# Fitting a nanobody to a YCII-related domain protein

How does a binder grip a mostly helical surface where small alanines and greasy leucines lie among charged side chains? It has to cover the nonpolar atoms while giving partners to any polar groups it takes out of water. That is the problem posed by this site on a YCII-related domain-containing protein from Acidobacteriota.

Target sequence: MLKADGLSWYAARNYIFAPKKPLVMSGYIFGILVRGPKWTPEETVETKKIQEGHMANINRLAQAGKLVLAGPFENGGARRGVFIFKVATLAEAQALTDTDPAVIAGRLRIELHRWSVPEGMLK

Starting nanobody (VHH): EVQLVESGGGVVQPGGSLRLSCAASGSIFSFLIPAWYRQAPGKQRELVALIFRDGDTISADSVKGRFTISRVNAKDTVYLQMNSLRPEDTALYYCYMARDRREGATAYWGQGTLVTVSS

Structure prediction before any mutation:
Amino acid sequence: MLKADGLSWYAARNYIFAPKKPLVMSGYIFGILVRGPKWTPEETVETKKIQEGHMANINRLAQAGKLVLAGPFENGGARRGVFIFKVATLAEAQALTDTDPAVIAGRLRIELHRWSVPEGMLK
Amino acid sequence: EVQLVESGGGVVQPGGSLRLSCAASGSIFSFLIPAWYRQAPGKQRELVALIFRDGDTISADSVKGRFTISRVNAKDTVYLQMNSLRPEDTALYYCYMARDRREGATAYWGQGTLVTVSS
């Protein structure tokens, strides 16, 4: 067994350069929720109803297995949160975002990106 | 540019049936993701049914078991078969389609076709 420094380098080199099994990737659509053109800061009866519909729609899409993560950013600003969709295409994710009452009302819009991660990293 | 033309709306008695059609032009239809929406007076527009690329669908709870979305790629057309119609299904029905872009997607809307369910 080599000295600690030599063992570290020798063992790490074998680990780093040893053949590894192919990495399997899973595809998602990453959505960034952004303030829409009709967004307003005041809480009113109307904006509260839209917010309730937004939350109900999140639940519906999650129960259908299409929206696998949703969460707000905790700091203020024009970027409001993140959606992660499990669908094959940007068009499908766009269709899902367009079902959202907040998007329909122009209070939110969602910027969509194809996103790949190692399989199993998202549950 | 994608153009959408709805047809098949009309007046029908409760319990009756209608079939809505939406013909698409200006894009390869098999790449489009179609849906139907409706808007009743005084209400926000709502999803009726959407069909995914793999053939899976989602629909409003109020129409499950009564309405079926389908597509026929050879005709560049999406359909909504509406059975067991109720007065609360009275609305303007819109065809919707989305397509991929290099970044994001674009959605297109039809002009709407009116469905009235009255006794």

None of these binders has been made or tested; all structures and outcomes are computed. Residues are numbered sequentially along each chain, without an antibody numbering scheme. Every swap is in the binder and is applied to the best design so far.

## Design 1

Assuming the binder acquires Ile33Thr + Arg99Lys, the complex is predicted to be more stable. In CDR1, the smaller, more polar threonine keeps isoleucine's contacts with target Ala91 and Glu92, and may suit that acidic neighbor better. CDR3 position 99 only grazes the target either way. Elsewhere, binder Tyr37 gains packing against target Asp98, and binder Ile58 against target Ala64. Both swaps carry forward.

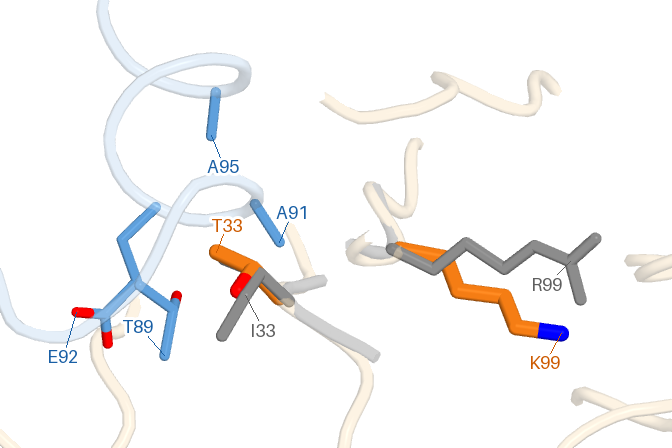
Ile33Thr + Arg99Lys near target Ala91 and Glu92, with old side chains gray, new ones orange and target residues blue. The close-ups each come from a single predicted structure, whose polar contacts are dashed; the description keeps to bonds found in a majority of the models.

## Design 2

With Ile58Phe + Ser59Thr, predicted association is strongly disfavored relative to design 1. In CDR2, the ring trades target Ala64 for Arg60, Leu61, Leu96 and Thr99, while position 59 stays peripheral. Binder framework residue Tyr37 loses its hydrogen bonds to the backbone of target Asp98 and Thr99, although it gains one to the Asp98 side chain. The larger ring may be displacing it.

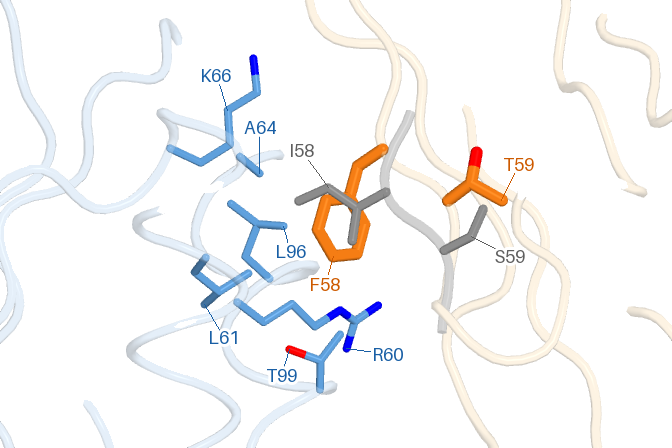
Ile58Phe + Ser59Thr near target Arg60, Leu61, Ala64 and Thr99.

## Design 3

Ser59Asp + Ala105Pro gives about the same predicted affinity. Proline in CDR3 rests against target Leu90 and Gln94 as alanine does, and the aspartate, despite its complementary charge, only brushes target Arg60. Neither swap is kept.

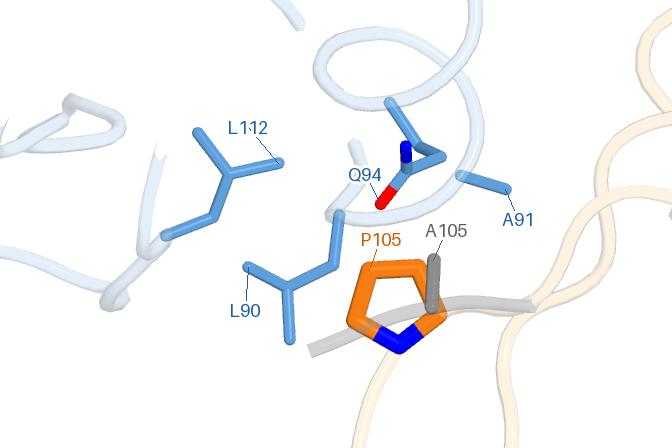
Ala105Pro beside target Leu90 and Gln94.

## Design 4

With Ala98Trp + Arg101Ser, predicted affinity falls sharply. In CDR3, Ala98 fits against target Ala91 and Gln94, while Arg101 hardly reaches target Leu90. The variant has no reliable binding pose, plausibly because tryptophan cannot fit where a methyl group sits.

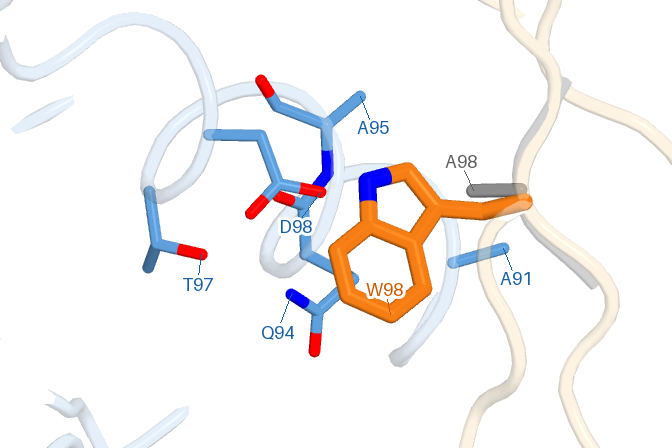
Ala98Trp overlaid on the earlier pose, near target Ala91, Gln94 and Ala95.

## Design 5

If the binder takes Phe52Tyr + Ser59Trp + Ala105Gln, the complex is expected to be much less stable. Binder Phe52, in CDR2, lies against target Lys66, Val87, Glu92 and Leu96. A hydroxyl there may be hard to bury, and positions 59 and 105 also grow, but the variant's placement is too uncertain to separate these effects.

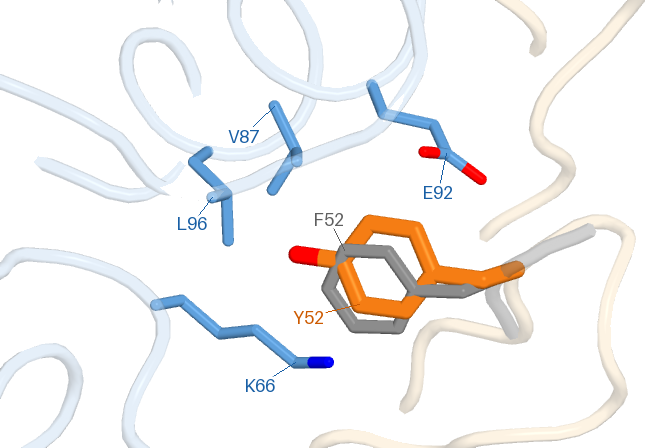
Phe52Tyr on the earlier pose, among target Lys66, Val87, Glu92 and Leu96.

## Design 6

For the binder carrying Asp100Ser + Gly104Ala, modelled association is strongly disfavored. In CDR3, Asp100 hydrogen-bonds to the backbone of target Leu90 and Ala91 and forms a salt bridge with target Arg114, whereas Gly104 makes little contact. No dependable pose remains, which may reflect serine's shorter reach and lack of charge.

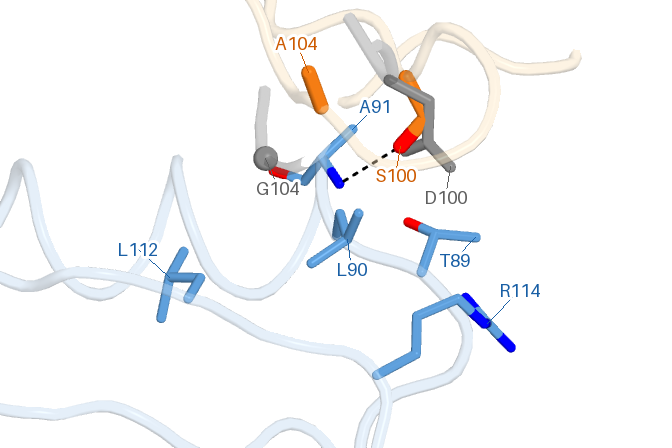
Asp100Ser + Gly104Ala near target Leu90, Ala91 and Arg114.

## Design 7

Ile58Trp + Asp100Leu + Ala105Leu brings a large predicted affinity loss. Leucine at 100 cannot reproduce aspartate's polar bonds, and the other swaps add bulk where the binder meets target Ala64, Leu90 and Gln94. Any of these could explain why the variant cannot be placed with confidence.

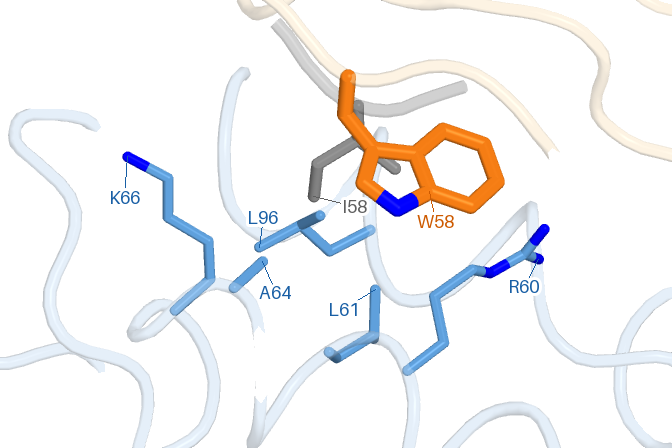
Ile58Trp on the earlier pose, near target Arg60, Leu61 and Ala64.

## Design 8

With Tyr96Phe + Asp100Asn, computed affinity drops steeply. Both CDR3 swaps preserve shape, yet no convincing pose emerges. Binder Tyr96 hydrogen-bonds to target Asp98 and the backbone of target Gln94 and Ala95. Phenylalanine lacks its hydroxyl, and asparagine lacks the charge that pairs with target Arg114, suggesting that shape alone is insufficient.

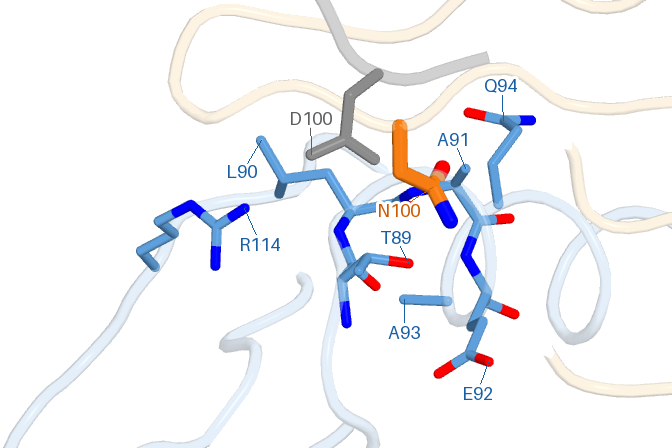
Asp100Asn on the earlier pose, near target Leu90, Ala91 and Arg114.

## Design 9

Assuming the binder acquires Phe52Leu + Tyr96Leu + Glu103Asp, the modelled complex is far less stable. Leucine at 52 keeps target Lys66 and Glu92 but releases Val87 and Leu96. Binder position 96 loses all steady contact, and position 103 has none before or after. Binder Tyr37 also shifts its hydrogen bond from the backbone of target Asp98 to the side chain.

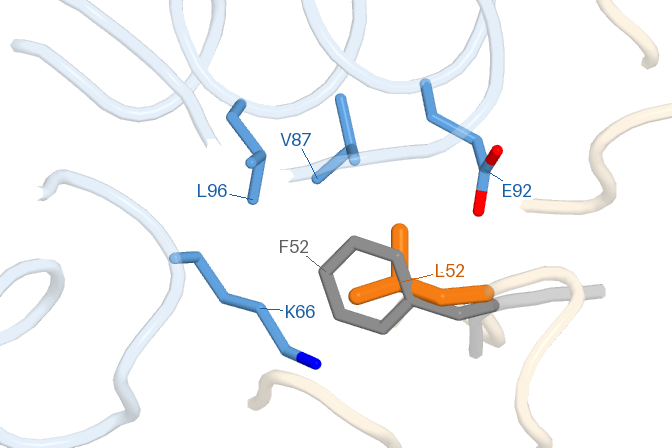
Phe52Leu among target Lys66, Val87, Glu92 and Leu96.

## Design 10

With Thr33Ile + Arg53Tyr + Asp56Pro, association is predicted to be heavily disfavored, and the pose is unresolved. Isoleucine merely restores the starting residue, so suspicion falls on CDR2. Proline removes a salt bridge to target Lys66 and may distort the loop, where the backbone of binder Arg53 bonds to target Glu92.

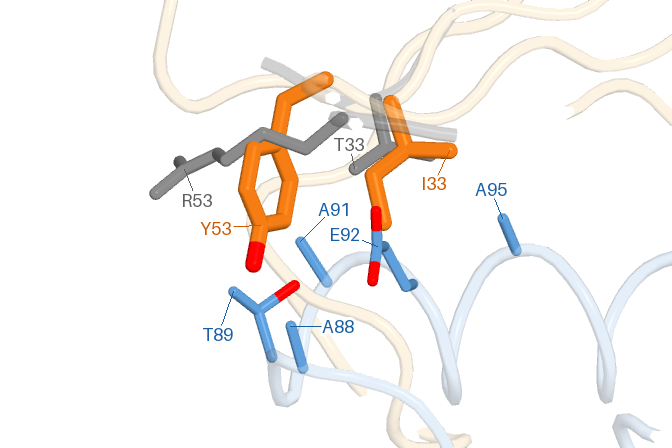
Thr33Ile + Arg53Tyr on the earlier pose, near target Thr89, Ala91 and Glu92.

## Design 11

Ala98Lys + Asp100Glu produces a large loss of predicted affinity, with no trustworthy pose. Lysine puts a long, charged chain into alanine's spot against target Ala91 and Gln94. Glutamate keeps the charge at 100, but its extra carbon may misalign the bonds to the target backbone.

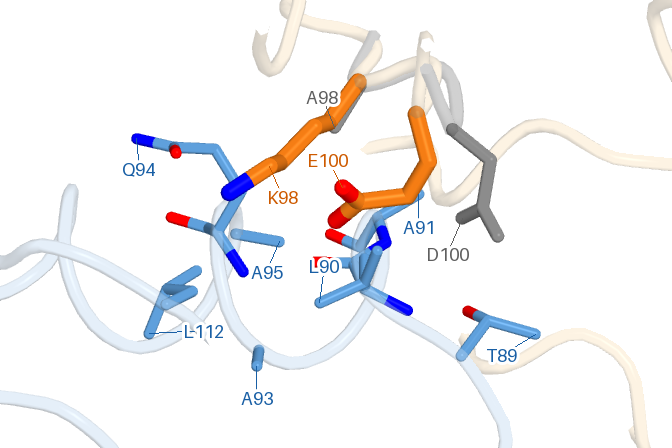
Ala98Lys + Asp100Glu on the earlier pose, near target Leu90, Ala91 and Gln94.

## Design 12

With Phe31Leu + Phe52Leu + Arg102Gly, predicted affinity rises above that of design 1. Binder Leu52 again keeps only target Lys66 and Glu92, but binder Thr33, Leu50 and Arg53 gain packing against target Ala95, Leu96 and Thr89, respectively. CDR1 position 31 makes no steady contact, and Gly102 in CDR3 just skims target Leu90.

No single swap can be credited, but Phe52Leu is evidently tolerable, which points to Tyr96Leu as the likelier problem in design 9. All three swaps carry forward.

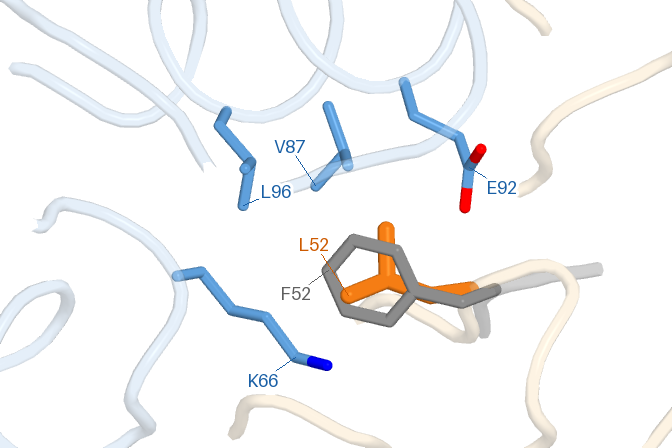
Phe52Leu beside target Lys66, Val87, Glu92 and Leu96.

## Design 13

If the binder takes Thr33Ser + Asp54Tyr, the complex is predicted to be much less stable than with design 12. Serine drops a methyl group beside target Glu92 and Ala95, and tyrosine removes the salt bridge from Asp54 in CDR2 to target Lys66. Either loss might explain the lack of a reliable pose.

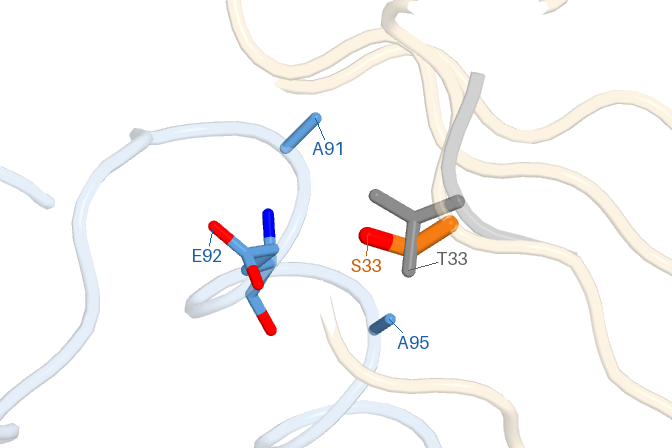
Thr33Ser on the earlier pose, near target Ala91, Glu92 and Ala95.

## Design 14

For the binder carrying Arg53His + Ala105Leu, computed association is disfavored. Histidine keeps the backbone hydrogen bond to target Glu92 but loses arginine's packing against target Thr89 and Glu92. Leucine adds target Leu112 to alanine's contacts, so reaching more of the target does not by itself ensure a gain.

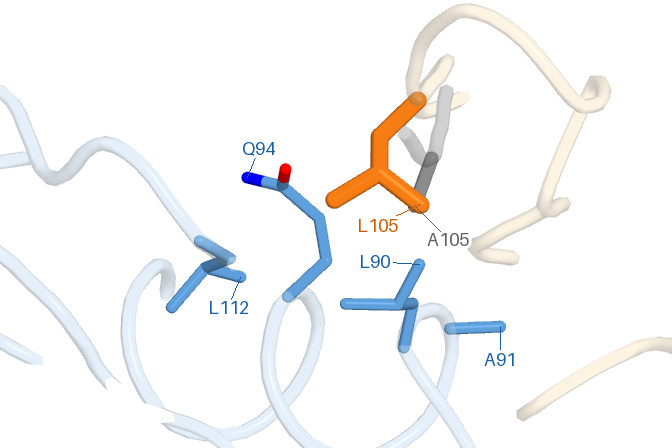
Ala105Leu near target Leu90, Gln94 and Leu112.

## Design 15

Thr33Phe + Ser59Glu + Tyr96Leu gives a large predicted affinity loss, with no settled pose. Leucine cannot make tyrosine's hydrogen bond to target Asp98, and phenylalanine may crowd target Glu92 and Ala95. Binder position 59, scarcely in contact, seems a less likely cause.

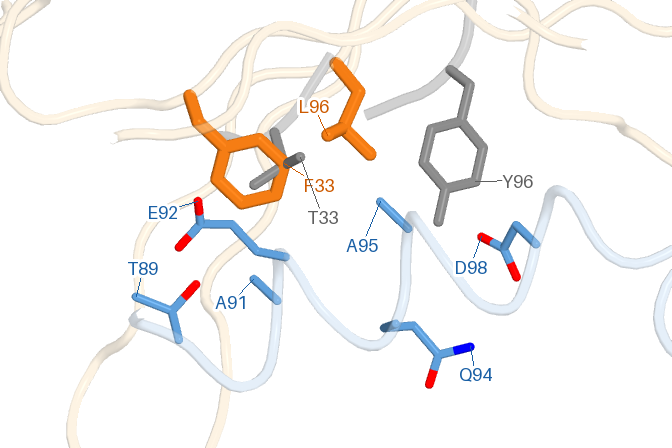
Thr33Phe + Tyr96Leu near target Glu92, Ala95 and Asp98.

## Design 16

With Leu50Trp + Asp100Met, expected affinity falls a long way. Leu50 in CDR2 nestles against target Ala95 and Leu96, where tryptophan may be too large, and methionine cannot form the salt bridge to target Arg114. The variant's position on the target is uncertain.

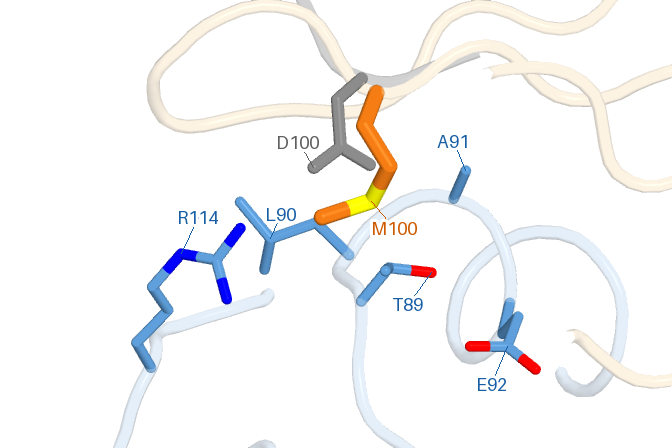
Asp100Met on the earlier pose, near target Leu90, Ala91 and Arg114.

## Design 17

Assuming the binder acquires Ile28Asp + Gly104Thr, the complex is predicted to be more stable. CDR1 position 28 has no steady contact, and position 104 only brushes target Leu90 before and after, so their own contacts do not explain the gain. The backbone of binder Gly102 gains a hydrogen bond to target Arg114, perhaps because CDR3 settles differently. Both swaps are kept.

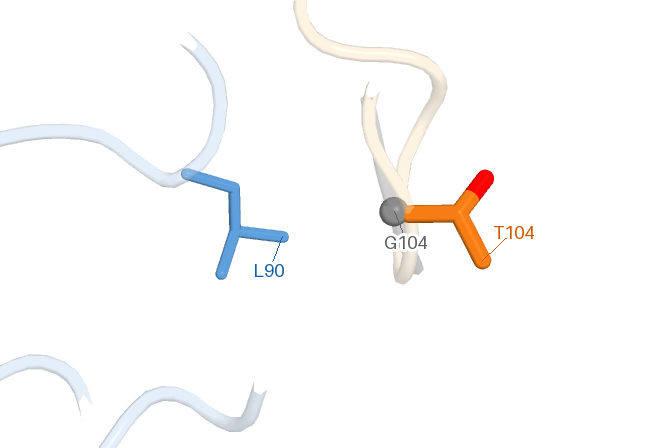
Gly104Thr beside target Leu90.

## The resulting binder

Design 17 is the best overall and is predicted to bind far better than the starting nanobody. It carries Ile28Asp + Phe31Leu + Ile33Thr + Phe52Leu + Arg99Lys + Arg102Gly + Gly104Thr.

Final sequence: EVQLVESGGGVVQPGGSLRLSCAASGSDFSLLTPAWYRQAPGKQRELVALILRDGDTISADSVKGRFTISRVNAKDTVYLQMNSLRPEDTALYYCYMAKDRGETATAYWGQGTLVTVSS

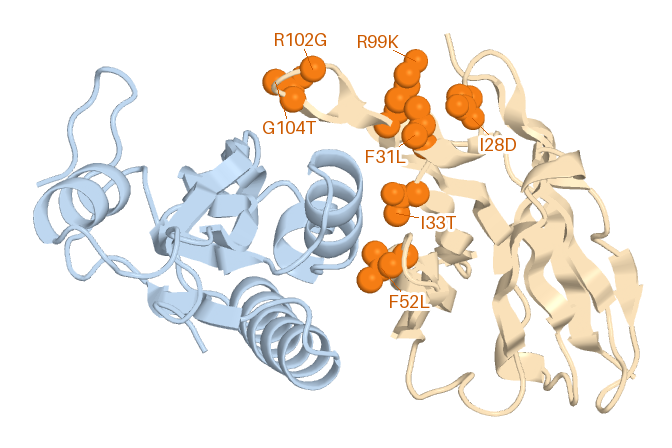
The final complex, with the target pale blue, the binder pale orange and side chains that differ from the start as orange spheres.

## What this target wants

The predictions favor polar anchors around compact nonpolar packing, although combined swaps make each position's role an inference. Keep binder Asp100 for target Arg114 and the nearby backbone, and binder Tyr96 for target Asp98: every design replacing either fares far worse. Keep binder Asp54 and Asp56 facing target Lys66, and leave framework Tyr37 and Gln44 free to bond to the target backbone.

Against the target helix bearing Ala91 and Ala95, the predictions favor modest binder side chains: threonine at 33, leucine at 50 and 52, and alanine at 98. Avoid adding aromatic bulk at 33, 50, 58 or 98, or long side chains at 105. The predicted gains come with trimming contact residues and varying the loop edges while the anchors stay in place.